Researcher: One serine stands out at this site, set in a helix beside a patch of hydrophobic side chains. It belongs to the target, an anti-sigma factor antagonist from Streptomyces.

The target sequence is: MSPLKITVRGAATGPVVEISGDLDYSSATELRETLPTLALRPGGRLVLDLARMTFCDSSGITALIAARNHALDAGADMALAAVPAHTLRILHIVGLDQIFPLLPSSDSDSGSENAALS

The starting binder is a nanobody: DVQLVESGGGLVQAGGSLGLSCAASGTITNILRMGWYRQAPGKQREMVATSLAGLLTDYADSAKGRFTISRDNAKNTVYLQMNSLKPEDTAVYYCNYLQLIRGYDVLDYWGQGTQVTVSS

Co-folded model of the target and the binder:
């Protein structure tokens, strides 16, 4: 078991939420409770950095969708950064790769989407 | 061993309504997606509506505005309310559950299907 750890940092377009450990039934609430504390603004972007996420079950996927809904409610969008291969496979199977913008790393979240280079 | 049990199919006049339900006959966890598919005679099975995690719904273009999917996770049950039915909606309707299992794999469960017939 890898305890969930959430670290929030700011970037030019909005908050970056770094997730490490297991995002699952027992831990997904921590992410959901972090969402209202984020400084999201219309036209901004929430980035969930999944580089250090070690496990993600259906409750974890649900929490990612809930995070997207939160960002959309605030007039922002959301992207996933550095999605681990095991989670990316599940996203592809269910079509969420068509819903979530996918970034190679959270460093690419500065500036506009396609104009932002490292 | 999990079995999906569908109900609610039947014969209805064009413009009418039907409600379909599908329940799992056992304990099943980690269900990522529940959905309804249909197959008309001589056609391929097609998606009608899906509910992903209870938070995202997707509808075929032919169903938008007329059909509503809902799910009750506590009962492992998915519903399809079909309004404003057309003869083109005539098909066998199947429910489908997608379970996320260990090893980052998925397992599909399918019902046996329920006939919906819409007369003109």
């Amino acid at each position: 078991m890898s305890p969930l750890k959430i670290t929030v940092r700011g970037a030019a377009t909005g908050p970056v939420v770094e997730i490490s450990g297991d995002l699952d039934y027992s831990s997904a609430t921590e992410l959901r409770e972090t969402l209202p504390t984020l400084a999201l603004r219309p036209g901004g972007r929430l980035v969930l950095d999944l580089a250090r996420m070690t496990f993600c079950d259906s409750s974890g996927i649900t929490a990612l969708i809930a995070a997207r809904n939160h960002a959309l409610d605030a007039g922002a969008d959301m992207a996933l950064a550095a999605v681990p291969a095991h989670t990316l496979r599940i996203l592809h199977i269910v079509g969420l790769d068509q819903i979530f913008p996918l970034l190679p790393s959270s460093d690419s979240d500065s500036g506009s989407e396609n104009a932002a280079l490292s | 061993d999990v079995q999906l049990v569908e109900s609610g199919g039947g014969l209805v006049q064009a413009g009418g309504s039907l409600g379909l339900s599908c329940a799992a006959s056992g304990t099943i966890t980690n269900i990522l997606r529940m959905g309804w598919y249909r197959q008309a005679p001589g056609k391929q099975r097609e998606m009608v509506a899906t509910s992903l995690a209870g938070l995202l719904t997707d509808y075929a273009d032919s169903a938008k505005g007329r059909f509503t999917i809902s799910r009750d996770n506590a009962k492992n049950t998915v519903y399809l309310q079909m309004n404003s039915l057309k003869p083109e909606d005539t098909a066998v309707y199947y429910c489908n559950y997608l379970q996320l299992i260990r090893g980052y794999d998925v397992l599909d469960y399918w019902g046996q299907g329920t006939q919906v017939t819409v007369s003109s």

Modeller: Every structure and outcome here reflects how a prediction model sees the interface, and none is a laboratory measurement. Numbering runs sequentially along each chain, without an antibody scheme, and mutations are always in the binder.

Researcher: What happens with Leu32Gly + Leu56Lys?

Modeller: That candidate is predicted to bind far worse than the start. Originally, Leu32 in CDR1 rests against target Ser58, Ile61 and Val94, and Leu56 in CDR2 meets target Ile65. The mutant cannot be placed reliably. Removing one hydrophobic side chain and charging another plausibly suits this greasy surface poorly.

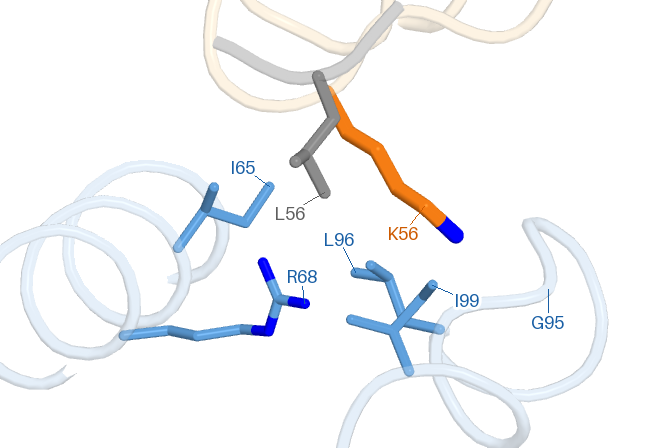
Leu56Lys is overlaid on the earlier pose, with the old side chain gray, the new one orange, and target residues including Ile65, Arg68 and Leu96 blue. Here and below, any dashes link polar atoms that lie close in one sampled model; some don't hold up in repeat predictions, and the text doesn't count them.

Researcher: And Ile31Val + Leu55Val + Leu56Tyr?

Modeller: Together they are expected to hurt badly. Ile31 only grazes target Ser58, but Leu55 covers target Thr62, Ile65 and Ala66, with Leu56 alongside. A shorter valine might lose that reach, though the candidate's position is too uncertain to tell.

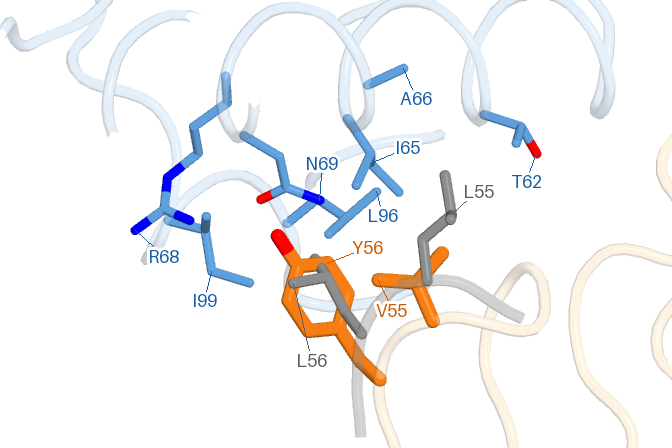
Leu55Val + Leu56Tyr appears with target Thr62, Ile65, Ala66 and Leu96.

Researcher: How about Arg33Leu + Leu55Tyr?

Modeller: The pair is predicted to destabilize the complex greatly, leaving no dependable arrangement. Arg33 originally just brushes target Ile93 and Val94. Losing it could matter, as could crowding a ring against the helix where Leu55 fits.

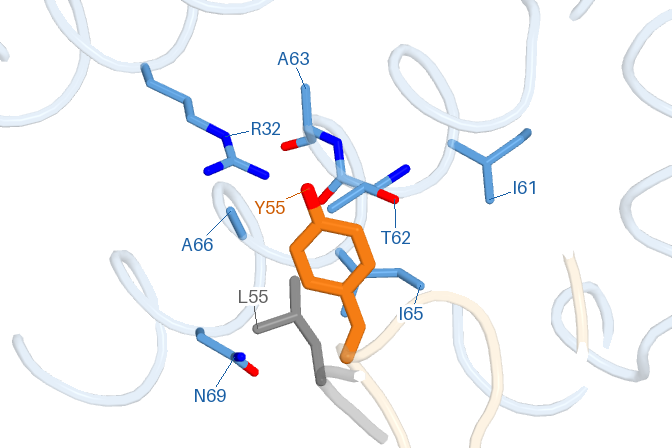
Leu55Tyr is laid onto the earlier pose near target Thr62, Ile65 and Ala66.

Researcher: What does Gly103Thr + Asp105Tyr do in CDR3?

Modeller: It is far inferior by the score. Asp105 gives up its salt bridge to target Arg89, and the tyrosine finds no lasting partner. Binder Tyr104 also loses its backbone hydrogen bond to that arginine. Thr103 gains only a faint touch on target His86, and may restrict a loop shape that glycine allows.

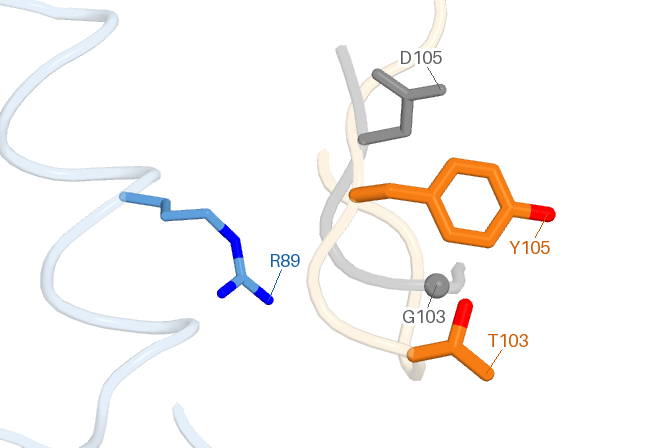
Gly103Thr + Asp105Tyr is shown with target Arg89.

Researcher: And Tyr104Gly alone?

Modeller: Predicted binding is about the same, so the start remains the running best. Tyr104 lies against target Phe55, His86 and Ile90, and its backbone bonds to target Arg89. Glycine merely skims that area, and binder Leu55 loses target Ala66 too. The contacts don't explain why this costs so little.

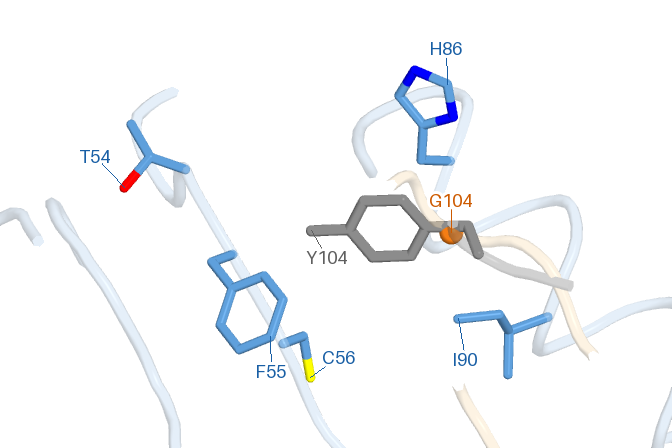
Tyr104Gly is drawn beside target Phe55, His86 and Ile90.

Researcher: What about Leu32Asn + Leu52Phe?

Modeller: These are expected to reduce affinity sharply. Both leucines normally meet target Val94, with Leu52 also against target Ile65 and Leu96. No trustworthy placement emerges afterward. Asparagine may be too polar for this patch, or phenylalanine too bulky.

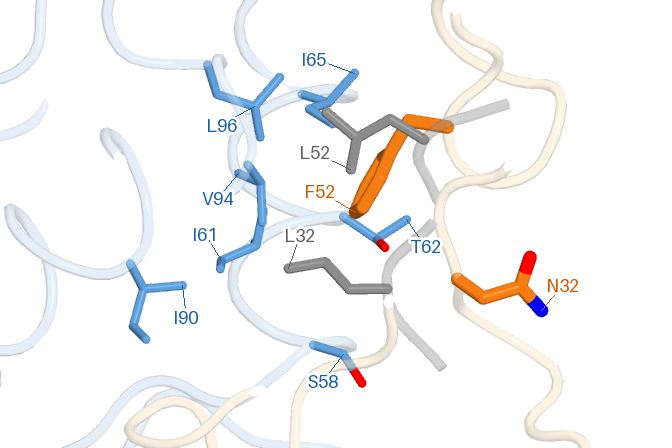
Leu32Asn + Leu52Phe appears among target Ile61, Ile65, Val94 and Leu96.

Researcher: How does Ile31Val + Ala53Leu + Leu107Lys fare?

Modeller: It is predicted to bind better and becomes the running best. Where Ala53 touches target Thr62, the longer Leu53 reaches target Ser58 and Ile61. Binder Asn30 also settles against that serine, while Val31 and Lys107 make no consistent contact. In exchange, binder Leu32, Leu55 and Leu56 loosen from target Ile61, Ala66 and Ile65, respectively. Better filling by Leu53 is plausible, but the three mutations carry forward with shared credit.

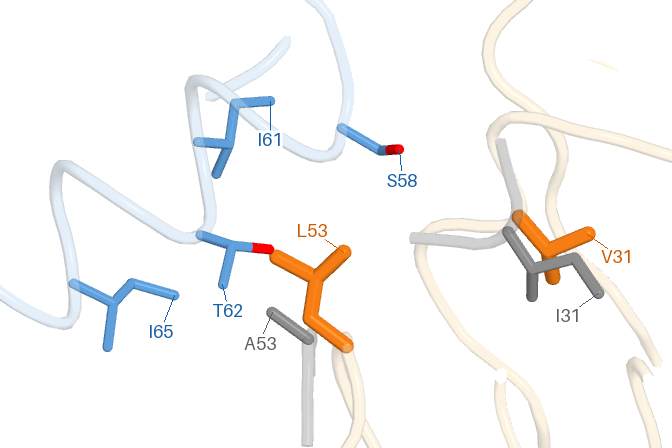
Ile31Val + Ala53Leu is shown with target Ser58, Ile61 and Thr62.

Researcher: On that background, what does Leu32Tyr do?

Modeller: Much worse binding is predicted, with no clear docking position. Leu32 sits against target Ser58 and Val94, in a space that probably cannot accept a large ring with a polar tip.

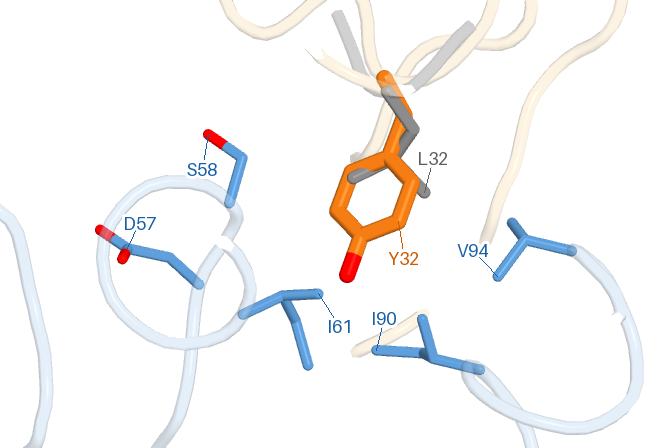
Leu32Tyr is drawn near target Ser58, Ile61 and Val94.

Researcher: And Asn30Ser + Arg33Gly + Tyr104Asn?

Modeller: That set is expected to hurt severely, and its geometry is unresolved. In the running best, Asn30 hydrogen bonds to both the side chain and backbone of target Ser58, and Tyr104 bonds to target Cys56 and Arg89. Serine may be too short to replace Asn30, but the Arg33 side chain and Tyr104 ring disappear too, so the cause stays open.

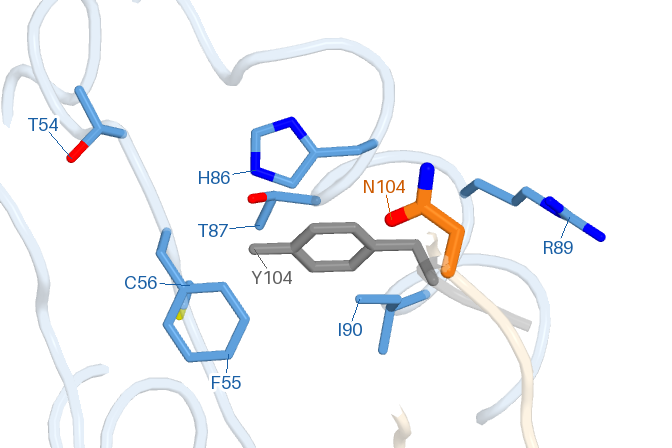
Tyr104Asn appears with target Phe55, Cys56, His86 and Arg89.

Researcher: What about Asp105Tyr by itself?

Modeller: It is predicted to stabilize the complex and joins the running best. The salt bridge to target Arg89 goes, and Tyr105 has no stable contact, so the contacts don't account for the gain. The bridge does look dispensable. The earlier loss with this mutation may reflect Gly103Thr or the different background.

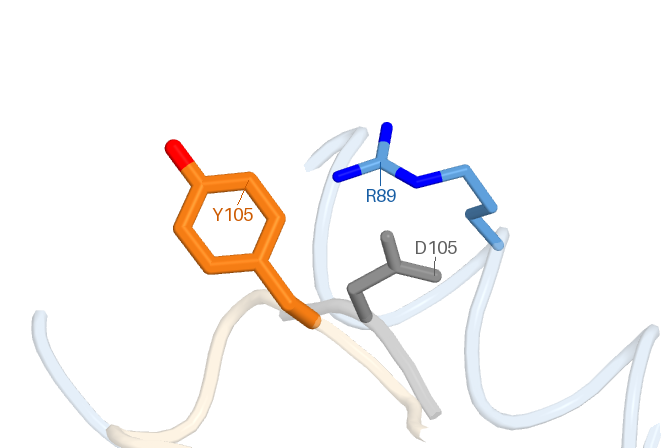
Asp105Tyr is shown beside target Arg89.

Researcher: And Leu56Tyr by itself?

Modeller: By the score it is inferior, and it is set aside. Leu56 only brushes target Ile65, Leu96 and Ile99, whereas tyrosine presses against all three. That closer fit leaves the decline unexplained.

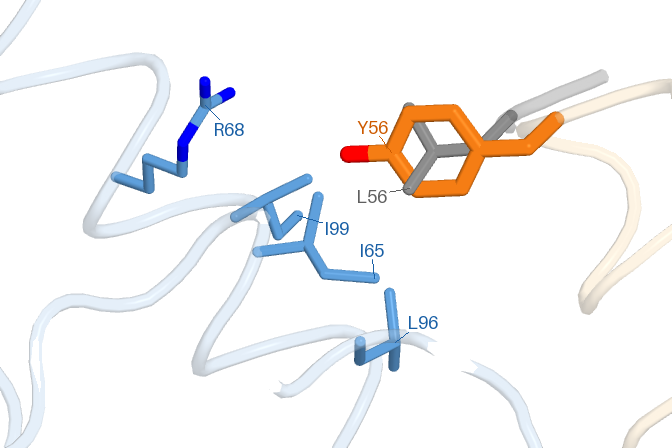
Leu56Tyr is drawn with target Ile65, Arg68, Leu96 and Ile99.

Researcher: What follows from Arg33Gln?

Modeller: A large reduction in affinity is expected, and the binder has no convincing placement. Arg33's light contact with target Ile93 and Val94 hardly explains that. Since leucine and glycine here also appear in much poorer candidates, arginine may support the binder's loop structure or supply useful charge.

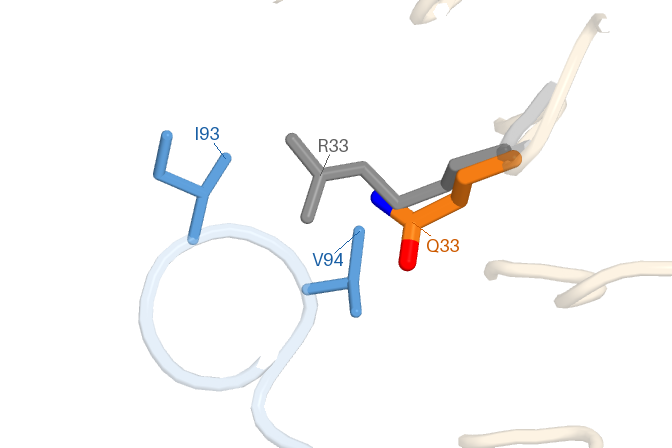
Arg33Gln appears near target Ile93 and Val94.

Researcher: How about Leu32Ile + Leu98Ile + Arg102Met?

Modeller: This candidate is predicted to bind far worse. Ile32 keeps leucine's contacts with target Ser58 and Val94, and Met102 grazes target Phe55 as arginine does. Ile98 loses a light touch on target Ile93 and Val94. Such small differences explain little, though isoleucine's branch near the backbone might fit poorly at either position.

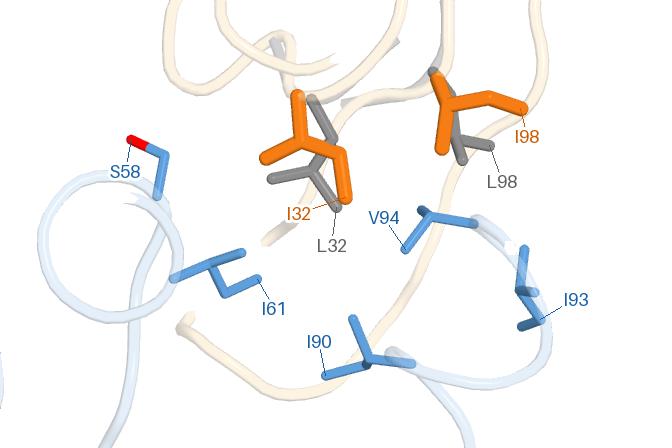
Leu32Ile + Leu98Ile is shown with target Ser58, Ile93 and Val94.

Researcher: What does Leu56Tyr + Asp58Asn give?

Modeller: The pair is expected to enhance affinity, and both enter the running best. Tyr56 again turns glancing contacts into close ones with target Ile65, Leu96 and Ile99. Binder position 58 has no persistent target contact before or after. Yet tyrosine alone is inferior on the same background, so Asp58Asn makes the difference, perhaps by removing an unfavorable charge or adjusting CDR2. Whether it helps without Tyr56 is unknown.

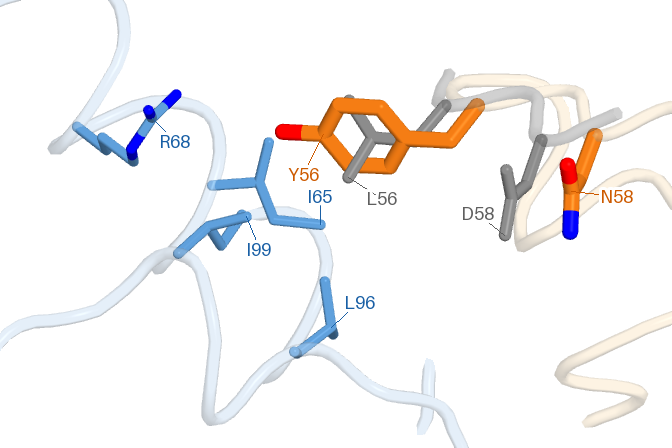
Leu56Tyr + Asp58Asn is drawn with target Ile65, Arg68, Leu96 and Ile99.

Researcher: And Leu32His + Leu55Tyr + Tyr104Leu?

Modeller: Strong destabilization is predicted, without a reliable structure. Beforehand, Leu32 meets target Ser58 and Val94, Leu55 meets target Ile65, and Tyr104 leans on target His86. Since position 104 tolerates glycine in the starting design, the more polar rings replacing the leucines are likelier causes.

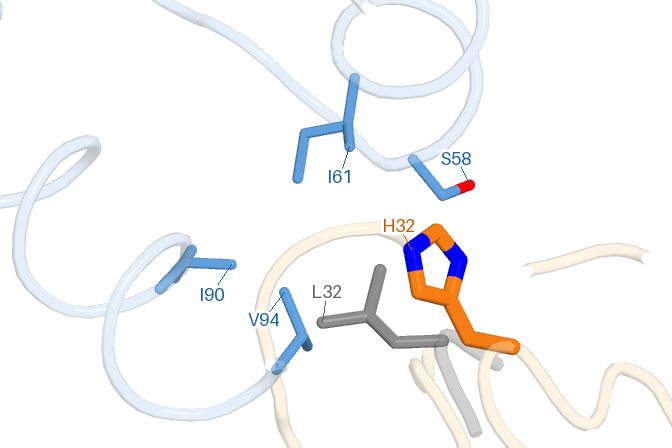
Leu32His appears among target Ser58, Ile61, Ile90 and Val94.

Researcher: What about Leu52Glu + Leu98Gly + Leu100Phe?

Modeller: They are expected to hurt greatly, and the new contacts cannot be established. In the running best, Leu52 rests on target Val94 and Leu96, Leu98 skims target Ile93 and Val94, and Leu100 meets target Asp57 and Ile90. A buried charge, a cavity or an oversized ring could each be responsible.

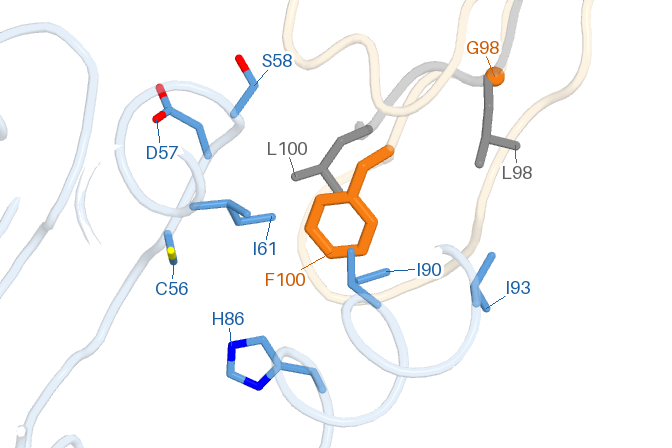
Leu98Gly + Leu100Phe is overlaid on the earlier pose near target Asp57, Ile90 and Ile93.

Researcher: Which design is best overall?

Modeller: The one carrying Ile31Val + Ala53Leu + Leu56Tyr + Asp58Asn + Asp105Tyr + Leu107Lys. It is predicted to bind far better than the start, with a confidently modelled interface.

Its sequence is: DVQLVESGGGLVQAGGSLGLSCAASGTITNVLRMGWYRQAPGKQREMVATSLLGLYTNYADSAKGRFTISRDNAKNTVYLQMNSLKPEDTAVYYCNYLQLIRGYYVKDYWGQGTQVTVSS

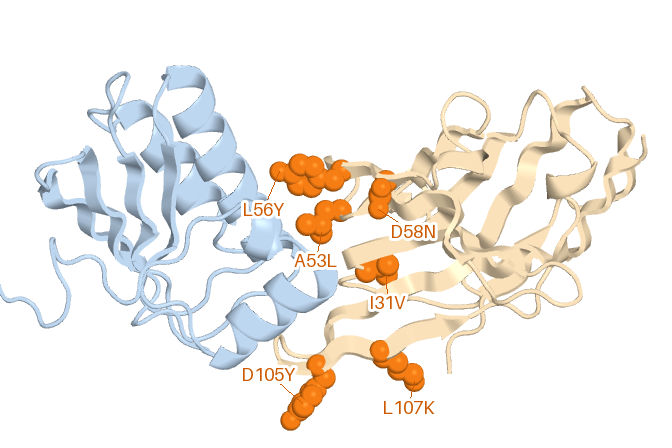
The whole final complex shows the target in pale blue and the binder in pale orange, with side chains that differ from the start as orange spheres.

Researcher: So what does this target want from a binder?

Modeller: The predictions favor a mostly aliphatic surface with a polar anchor, binder Asn30, hydrogen bonded to target Ser58. Binder Leu32, Leu52, Leu53 and Leu55 together cover target Ile61, Ile65, Val94 and Leu96. Binder Tyr56 extends that cover to target Ile99, but is favored only alongside Asn58. In CDR3, Leu100 and Val106 meet target Ile90 and Ile93, while the Tyr104 ring and the salt bridge from position 105 appear optional.

They also favor keeping binder Leu32 and Arg33, where single mutations are very costly. Charge or rings at binder position 52, and valine or tyrosine at 55, look best avoided, though that evidence comes from combined mutations. Positions with little direct contact deserve attention too, since here they can shift predicted binding in either direction.